# Fitting a nanobody to the ATP synthase epsilon chain

This site on the ATP synthase epsilon chain is chemically mixed: its strands and loops put greasy isoleucines and leucine close to acids, bases and glycines. Covering nonpolar surface generally pays, but every polar group buried along with it loses water and needs a replacement partner.

Target sequence: MAATSALTVSVVAADKEVWSGQASIVIAKTTEGEIGILPGHEPMLALLAQGEIEVRITPLDGPKVSVSADNGFLSVENNNVAIVAALAELVS

Starting nanobody (VHH): QVQLVESGGGVVQPGRSLRLSCAASGFTIRGYFLGWYRQAPGKQRELVARILGNGDYINYADSVKGRFTISRDNSKNTMYLQMNSLKPEDTAVYYCAATKPGYPFNRPHYWGQGTQVTVSS

The two are predicted to dock like this:
Amino acid sequence: MAATSALTVSVVAADKEVWSGQASIVIAKTTEGEIGILPGHEPMLALLAQGEIEVRITPLDGPKVSVSADNGFLSVENNNVAIVAALAELVS
Amino acid sequence: QVQLVESGGGVVQPGRSLRLSCAASGFTIRGYFLGWYRQAPGKQRELVARILGNGDYINYADSVKGRFTISRDNSKNTMYLQMNSLKPEDTAVYYCAATKPGYPFNRPHYWGQGTQVTVSS
């Protein structure tokens, strides 16, 4: 809806959630290039680029978050963003 | 009809400043990723700066970081590039570009015609 301006983001490594929260934008490098996901984005599924890549998240509250991810994908549906990777860790 | 029109280019001496403008028509820039690119003679077009929203995401090429500032005014549907401490290597045609949300912003959907910036003594 027009009043919703937040993404619900979950970053999951193989067996654990690395980060979750509300965000205004997620930036990720995919096999198609670097993209930005905003609230209201249509459903999509993308493979993250080969090798270790940085996913950048701008939380609604708090400092920007970077996640290093390897061998994963990004999905978007109904303002839910899931980043699932074999390896992922928060980067300061 | 979508258009991006650059202005503000010119010839200046090293160390001086210029401000480029990119006026958009046919779409609202609010939800788009916007960027400035440049192309020197005989070279490939390169990213200079990129912006989304009113500062939610800004990125600069290393060669211009600290000297150039990208900004936008959504009420005027216009993007700007403030170029300070200009060097001869900044000489190029500068293009503004726009990418739809959710698309790779290394492949812009729309381009302006370009404006020449020449830095020479």

All structures and binding outcomes here are computer predictions, with nothing measured. Numbering is sequential along each chain, not an antibody scheme, and CDR1, CDR2 and CDR3 are the binder's recognition loops. Every swap is made in the binder, on the running best.

## Round 1: G31Y+G102R+Y103I

G31 is in CDR1, and G102 and Y103 are in CDR3. The starting design has no reliable placement on the target, so their contacts are unknown. Here's the deal with this variant: it is predicted to bind worse. Its placement is also uncertain, leaving no structural explanation.

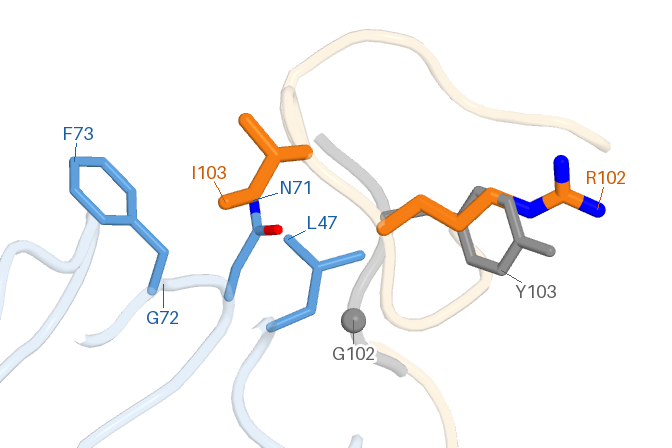
G102R+Y103I near target L47, N71, G72 and F73, with the old binder laid onto the new pose (old side chains gray, new ones orange, target residues blue). Here and below, any dashes link polar atoms that lie close in one sampled model; some don't hold up in repeat predictions, and the text doesn't count them.

## Round 2: Y57K+G102A+R107N

These swaps add a positive charge to CDR2, remove one from CDR3 and give position 102 a methyl group. The old contacts are again unknown. The variant should, by prediction, bind less tightly than the running best. It has no trustworthy interface to interpret.

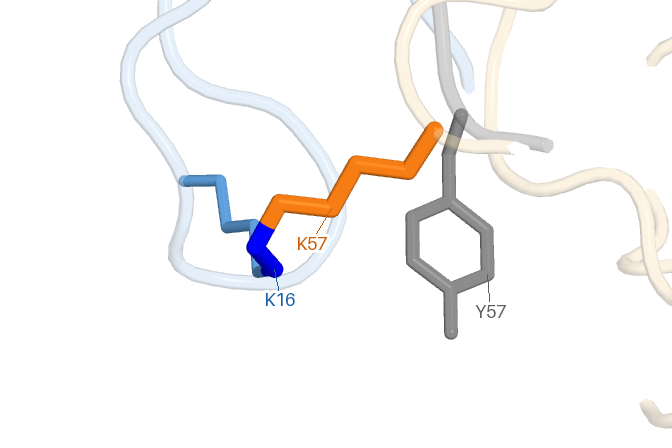
Y57K near target K16, with the old binder laid onto the new pose.

## Round 3: D56E+G102E+Y103N

The CDR2 acid lengthens, while CDR3 gains an acid and loses a ring, all at positions without known partners. Probably, this leaves the binder holding less tightly, going by the computation. The docking stays too uncertain to say why.

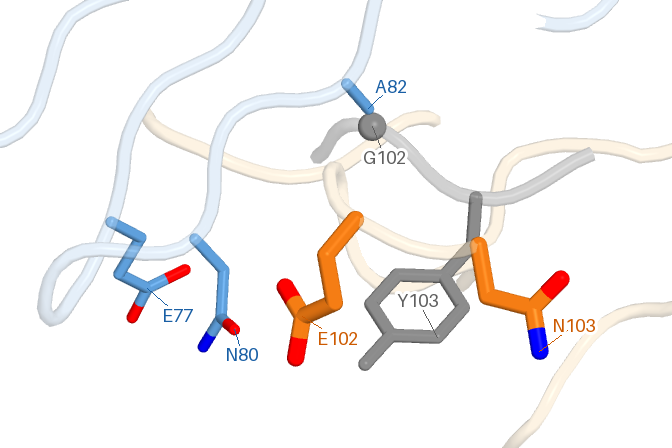
G102E+Y103N near target E77, N80 and A82, with the old binder laid onto the new pose.

## Round 4: F33H+Y103F

Two rings with unknown contacts change: CDR1's F33 becomes more polar, and CDR3's Y103 loses its hydroxyl. The modelled complex is likely looser than with the running best. No dependable contacts explain it, and the starting design stays.

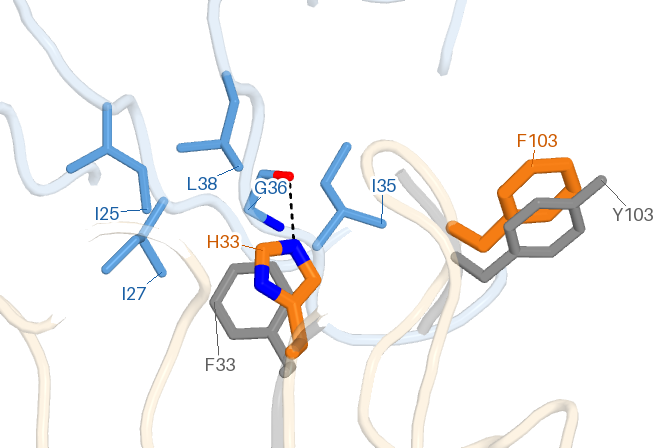
F33H+Y103F with target I25, I27, I35, G36 and L38.

## Round 5: Y57D+P101Q

Y57 in CDR2 becomes an acid and P101 in CDR3 a flexible amide. Neither old residue has known contacts. The predicted outcome is a gain of affinity, and both swaps carry forward.

There is now a credible interface. Binder D57 rests against target I27 and forms salt bridges with target R56 and K64. Binder Q101 lies against target L38 and H41 and hydrogen-bonds to the L38 backbone. Either swap could be responsible: the acid complements a basic patch, and glutamine offers a hydrogen-bond donor that proline lacks.

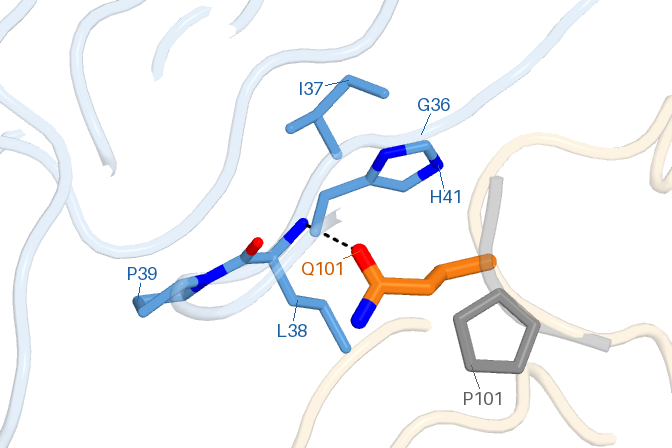
P101Q with target G36, I37, L38, P39 and H41.

## Round 6: R30S+F33H+F105L

In CDR1, R30 has no lasting contact, while F33 covers target I25, G36 and L38. In CDR3, F105 touches target I27, E34 and I35 and pairs backbones with E34. Here's the deal: predicted binding is far better, and all three swaps stay.

H33 still touches target G36 and L38 and adds a hydrogen bond to the G36 backbone. L105 keeps the backbone pairing. CDR2 also resettles: binder L52 meets target I25, and N54 replaces D56 as the hydrogen-bond partner of target S24. Histidine plausibly satisfies a backbone group that phenylalanine only covers. However, F33H was also part of round 4's loss, so any benefit may depend on the accompanying residues.

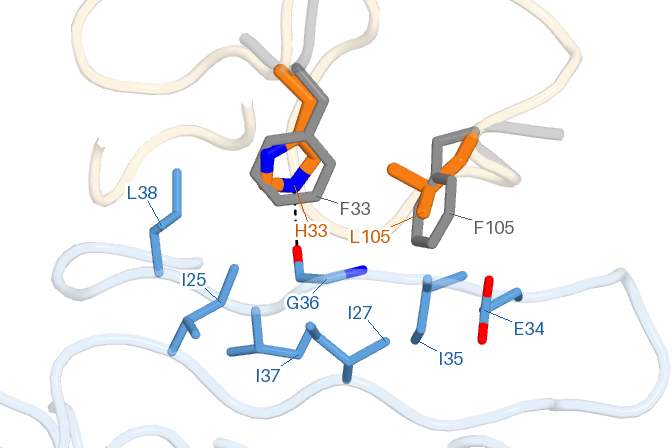
F33H+F105L with target I25, I27, E34, I35, G36 and L38.

## Round 7: D56A+Q101P

D56 uses its backbone to hydrogen-bond with target K64. Q101 now bonds to the backbone of target L38 and P39. This variant is expected to bind far less tightly than the running best.

A56 keeps its bond and adds contact with target I25 and T58. P101 still touches target L38 and makes a backbone bond to H41, but the glutamine's bonds vanish, and binder N54 leaves target S24 and I25. Losing the glutamine amide is a likely cause, though it is not isolated.

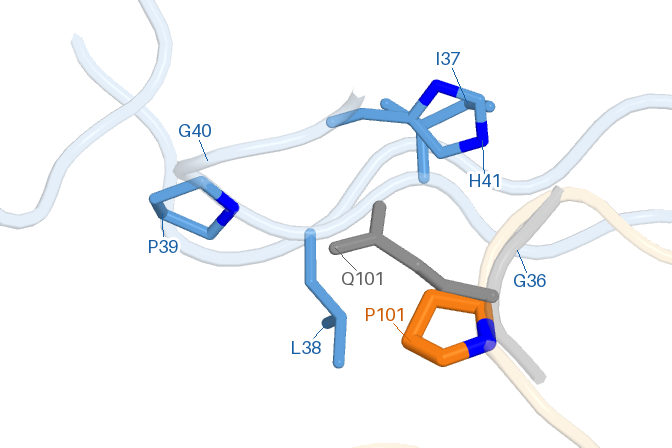
Q101P with target G36 through H41.

## Round 8: G31F+G102N+L105M

G31 only grazes target L38, while G102 and L105 pair backbones with target G36 and E34, respectively. Probably, these swaps leave the binder with a much weaker hold, as modelled.

F31 adds little contact, and M105 keeps its pairing. N102 touches target H41 but loses the bond to G36. Glycine can adopt backbone angles that other residues find costly, so a side chain here may prevent that close approach.

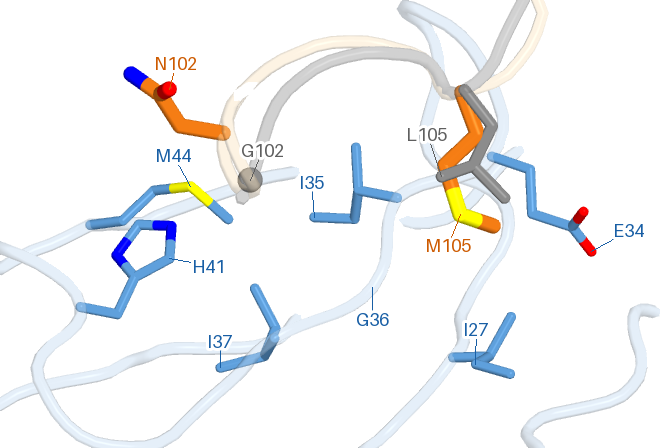
G102N+L105M with target E34, I35, G36 and H41.

## Round 9: L52F+D56A+H109N

In CDR2, L52 sits on target I25 and I27, and D56 has its backbone bond to target K64. H109 in CDR3 has no consistent partner. The computed complex is likely tighter than with the running best, so this set carries forward.

F52 covers the same isoleucines, A56 keeps the backbone bond, and N109 remains unengaged. Elsewhere, binder R107 gains a salt bridge to target E32, while P104 leaves target G33. The broad ring may fit the greasy patch better, but the three swaps share the credit.

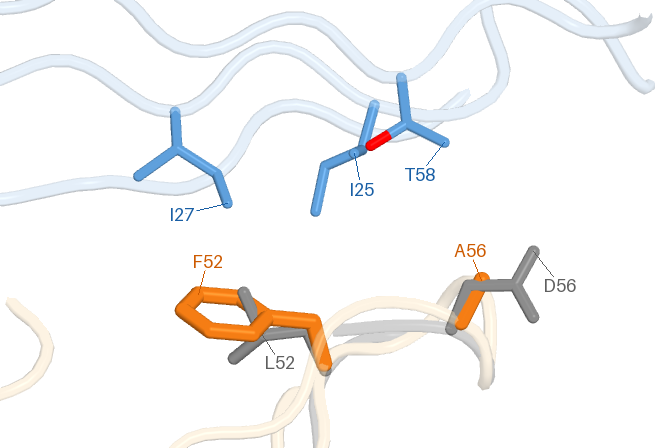
L52F+D56A with target I25, I27 and T58.

## Round 10: D57K+P104R+L105I

D57 touches target I27, hydrogen-bonds to T58 and forms a salt bridge with K64. In CDR3, P104 rests on target E32, and L105 on E34 and I35. The prediction is a large loss of affinity.

The variant no longer docks reliably. Lysine facing target R56 and K64 suggests charge repulsion, although removing the proline or adding a beta-branched isoleucine could also distort CDR3.

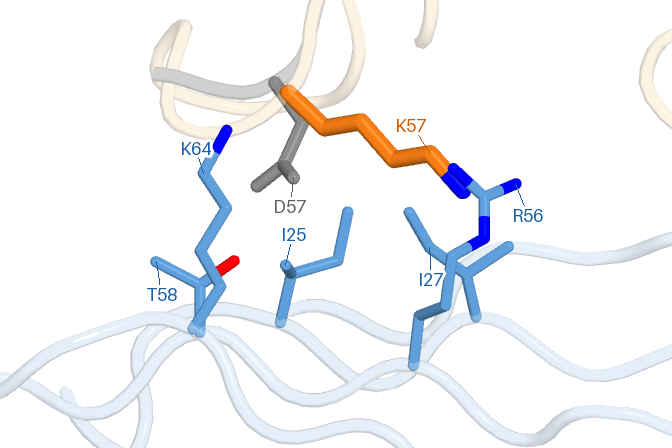
D57K near target I27, R56, T58 and K64, with the variant laid onto the earlier design's pose.

## Round 11: F52I+N54D

F52 spans target I25 and I27. Its CDR2 neighbour N54 touches target S24 and I25 and hydrogen-bonds to the serine. Here's the deal with this pair: modelled binding is far worse.

I52 reaches only target I27, D54 has no stable contact, and binder D57 trades its bond with target T58 for a salt bridge to R56. Isoleucine covers less surface, and aspartate lacks asparagine's donor and is harder to strip of water, so both may contribute.

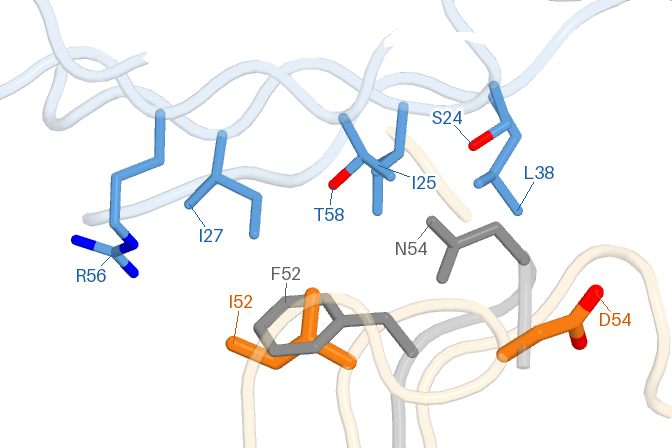
F52I+N54D with target S24, I25, I27, R56 and T58.

## Round 12: F52L+Q101P

Both positions return to their starting residues. F52 covers the target's isoleucine pair, and Q101 bonds to the backbone of target L38 and P39. The variant is expected to bind much less tightly than the running best.

L52 still reaches both isoleucines, but the glutamine's bonds disappear and binder N54 disengages. Round 7 shows the same pattern, which points toward the shared Q101P and suggests that a CDR3 swap can shift CDR2.

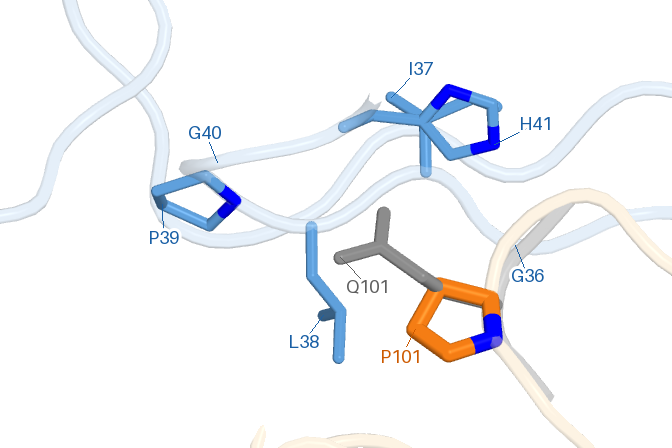
Q101P beside target L38, P39, G40 and H41.

## Round 13: N54D+Y103G

N54 holds target S24 and I25, whereas Y103 just brushes target E34 and I35. Probably, the pair leaves the binder far more loosely attached, according to the prediction.

D54 again loses contact, and binder Q101 drops its bond to target P39. G103 touches about as little as tyrosine does, but consecutive glycines may make CDR3 too flexible. N54D is a repeat suspect, though it is not tested alone.

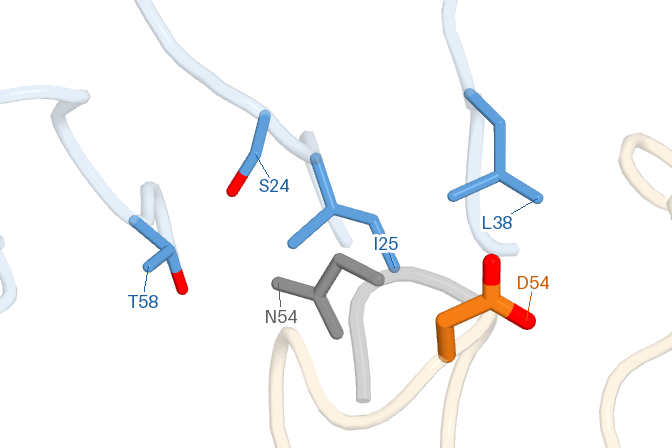
N54D with target S24, I25, L38 and T58.

## Round 14: S30Y+G53M+Q101M

S30 in CDR1 and G53 in CDR2 both skim target L38, beside Q101's backbone partners. The modelled complex is likely far looser than with the running best.

No convincing placement remains, so the reasons are tentative. Methionine is about glutamine's size but cannot replace its side-chain hydrogen bonds, and the two enlarged residues may crowd target L38.

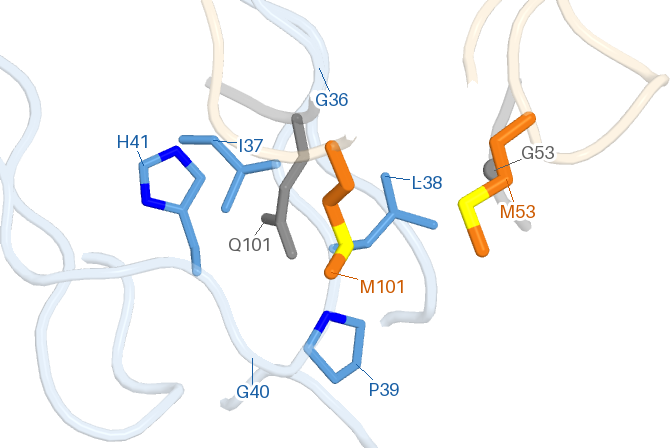
Q101M+G53M with target G36 through H41.

## Round 15: H33S+N54W+G102H

H33 and G102 both hydrogen-bond to the backbone of target G36, and N54 bonds to target S24. The predicted outcome is a steep drop in affinity.

The new interface cannot be placed with confidence. Serine may be too short to reach, tryptophan too bulky, and histidine unsuited to the glycine's backbone shape, but these effects cannot be separated.

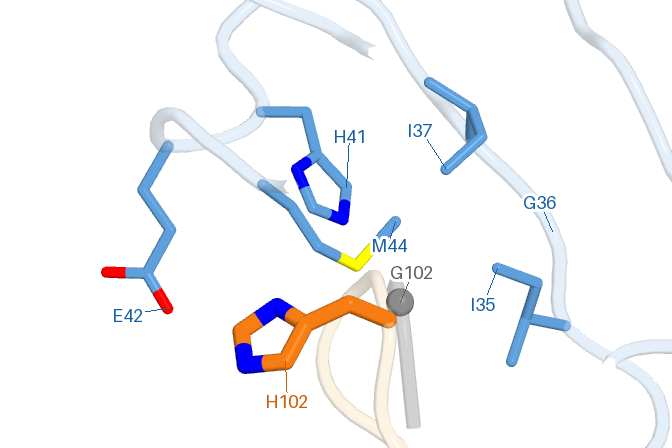
G102H with target I35, G36, I37, H41, E42 and M44.

## Round 16: G53V+G102F+P104N

G53 lightly touches target L38, G102 pairs with target G36, and P104 leans on target E32. Here's the deal with this set: computed binding is much worse.

Again there is no reliable docking. Side chains at both glycines may obstruct a close fit, while losing proline may relax CDR3.

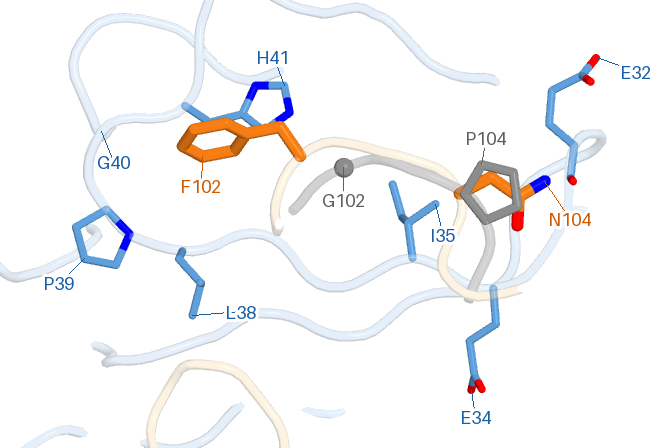
G102F+P104N near target E32, E34, I35, L38 and H41, with the variant laid onto the earlier design's pose.

## Round 17: F52Y+N59R+P104W

F52 lies on target I25 and I27, N59 in CDR2 only just reaches target R56, and P104 meets target E32. The variant should bind far less tightly than the running best, as predicted.

Y52 adds a hydrogen bond to target E34, and W104 spreads over target T30, E32, G33 and I35. However, R59 puts positive charge beside target R56, and binder N54 loses its contacts. Repulsion and a displaced CDR2 plausibly outweigh the added surface.

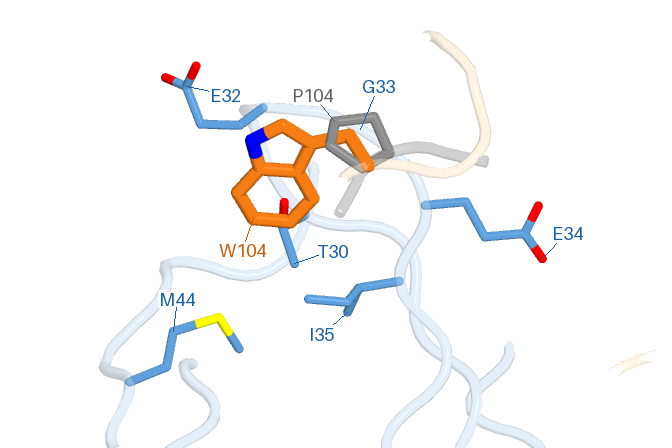
P104W with target T30, E32, G33, E34, I35 and M44.

## What this target wants

The overall best is the round 9 design, predicted to bind far better than the start. It carries R30S+F33H+L52F+D56A+Y57D+P101Q+F105L+H109N.

Final sequence: QVQLVESGGGVVQPGRSLRLSCAASGFTISGYHLGWYRQAPGKQRELVARIFGNGADINYADSVKGRFTISRDNSKNTMYLQMNSLKPEDTAVYYCAATKQGYPLNRPNYWGQGTQVTVSS

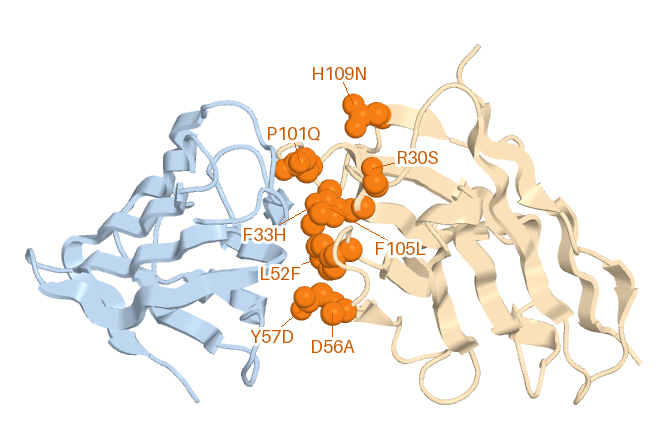
The final complex, with the target pale blue, the binder pale orange and side chains that differ from the start as orange spheres.

The predictions favor a binder that satisfies the target's exposed backbone. That means a polar ring at binder 33 for target G36, an amide at 101 for target L38 and P39, and a CDR3 whose G102 and L105 pair backbones with target G36 and E34, with P104 resting on target E32.

Around that core, they favor a nonpolar ring at binder 52 over target I25 and I27, a neutral amide at 54 for target S24, an acid at 57 for target K64, and a base at 107 for target E32. Because the swaps come in groups, each individual preference is an inference.

The predictions argue against positive charge at binder 57 or 59, aspartate at 54, proline or methionine at 101, and side chains at G53 or G102. Be wary of judging by added contacts, too: a salt bridge from binder R50 to target E34 appears in rounds 7, 12 and 17, yet each time N54 lets go and predicted binding falls sharply.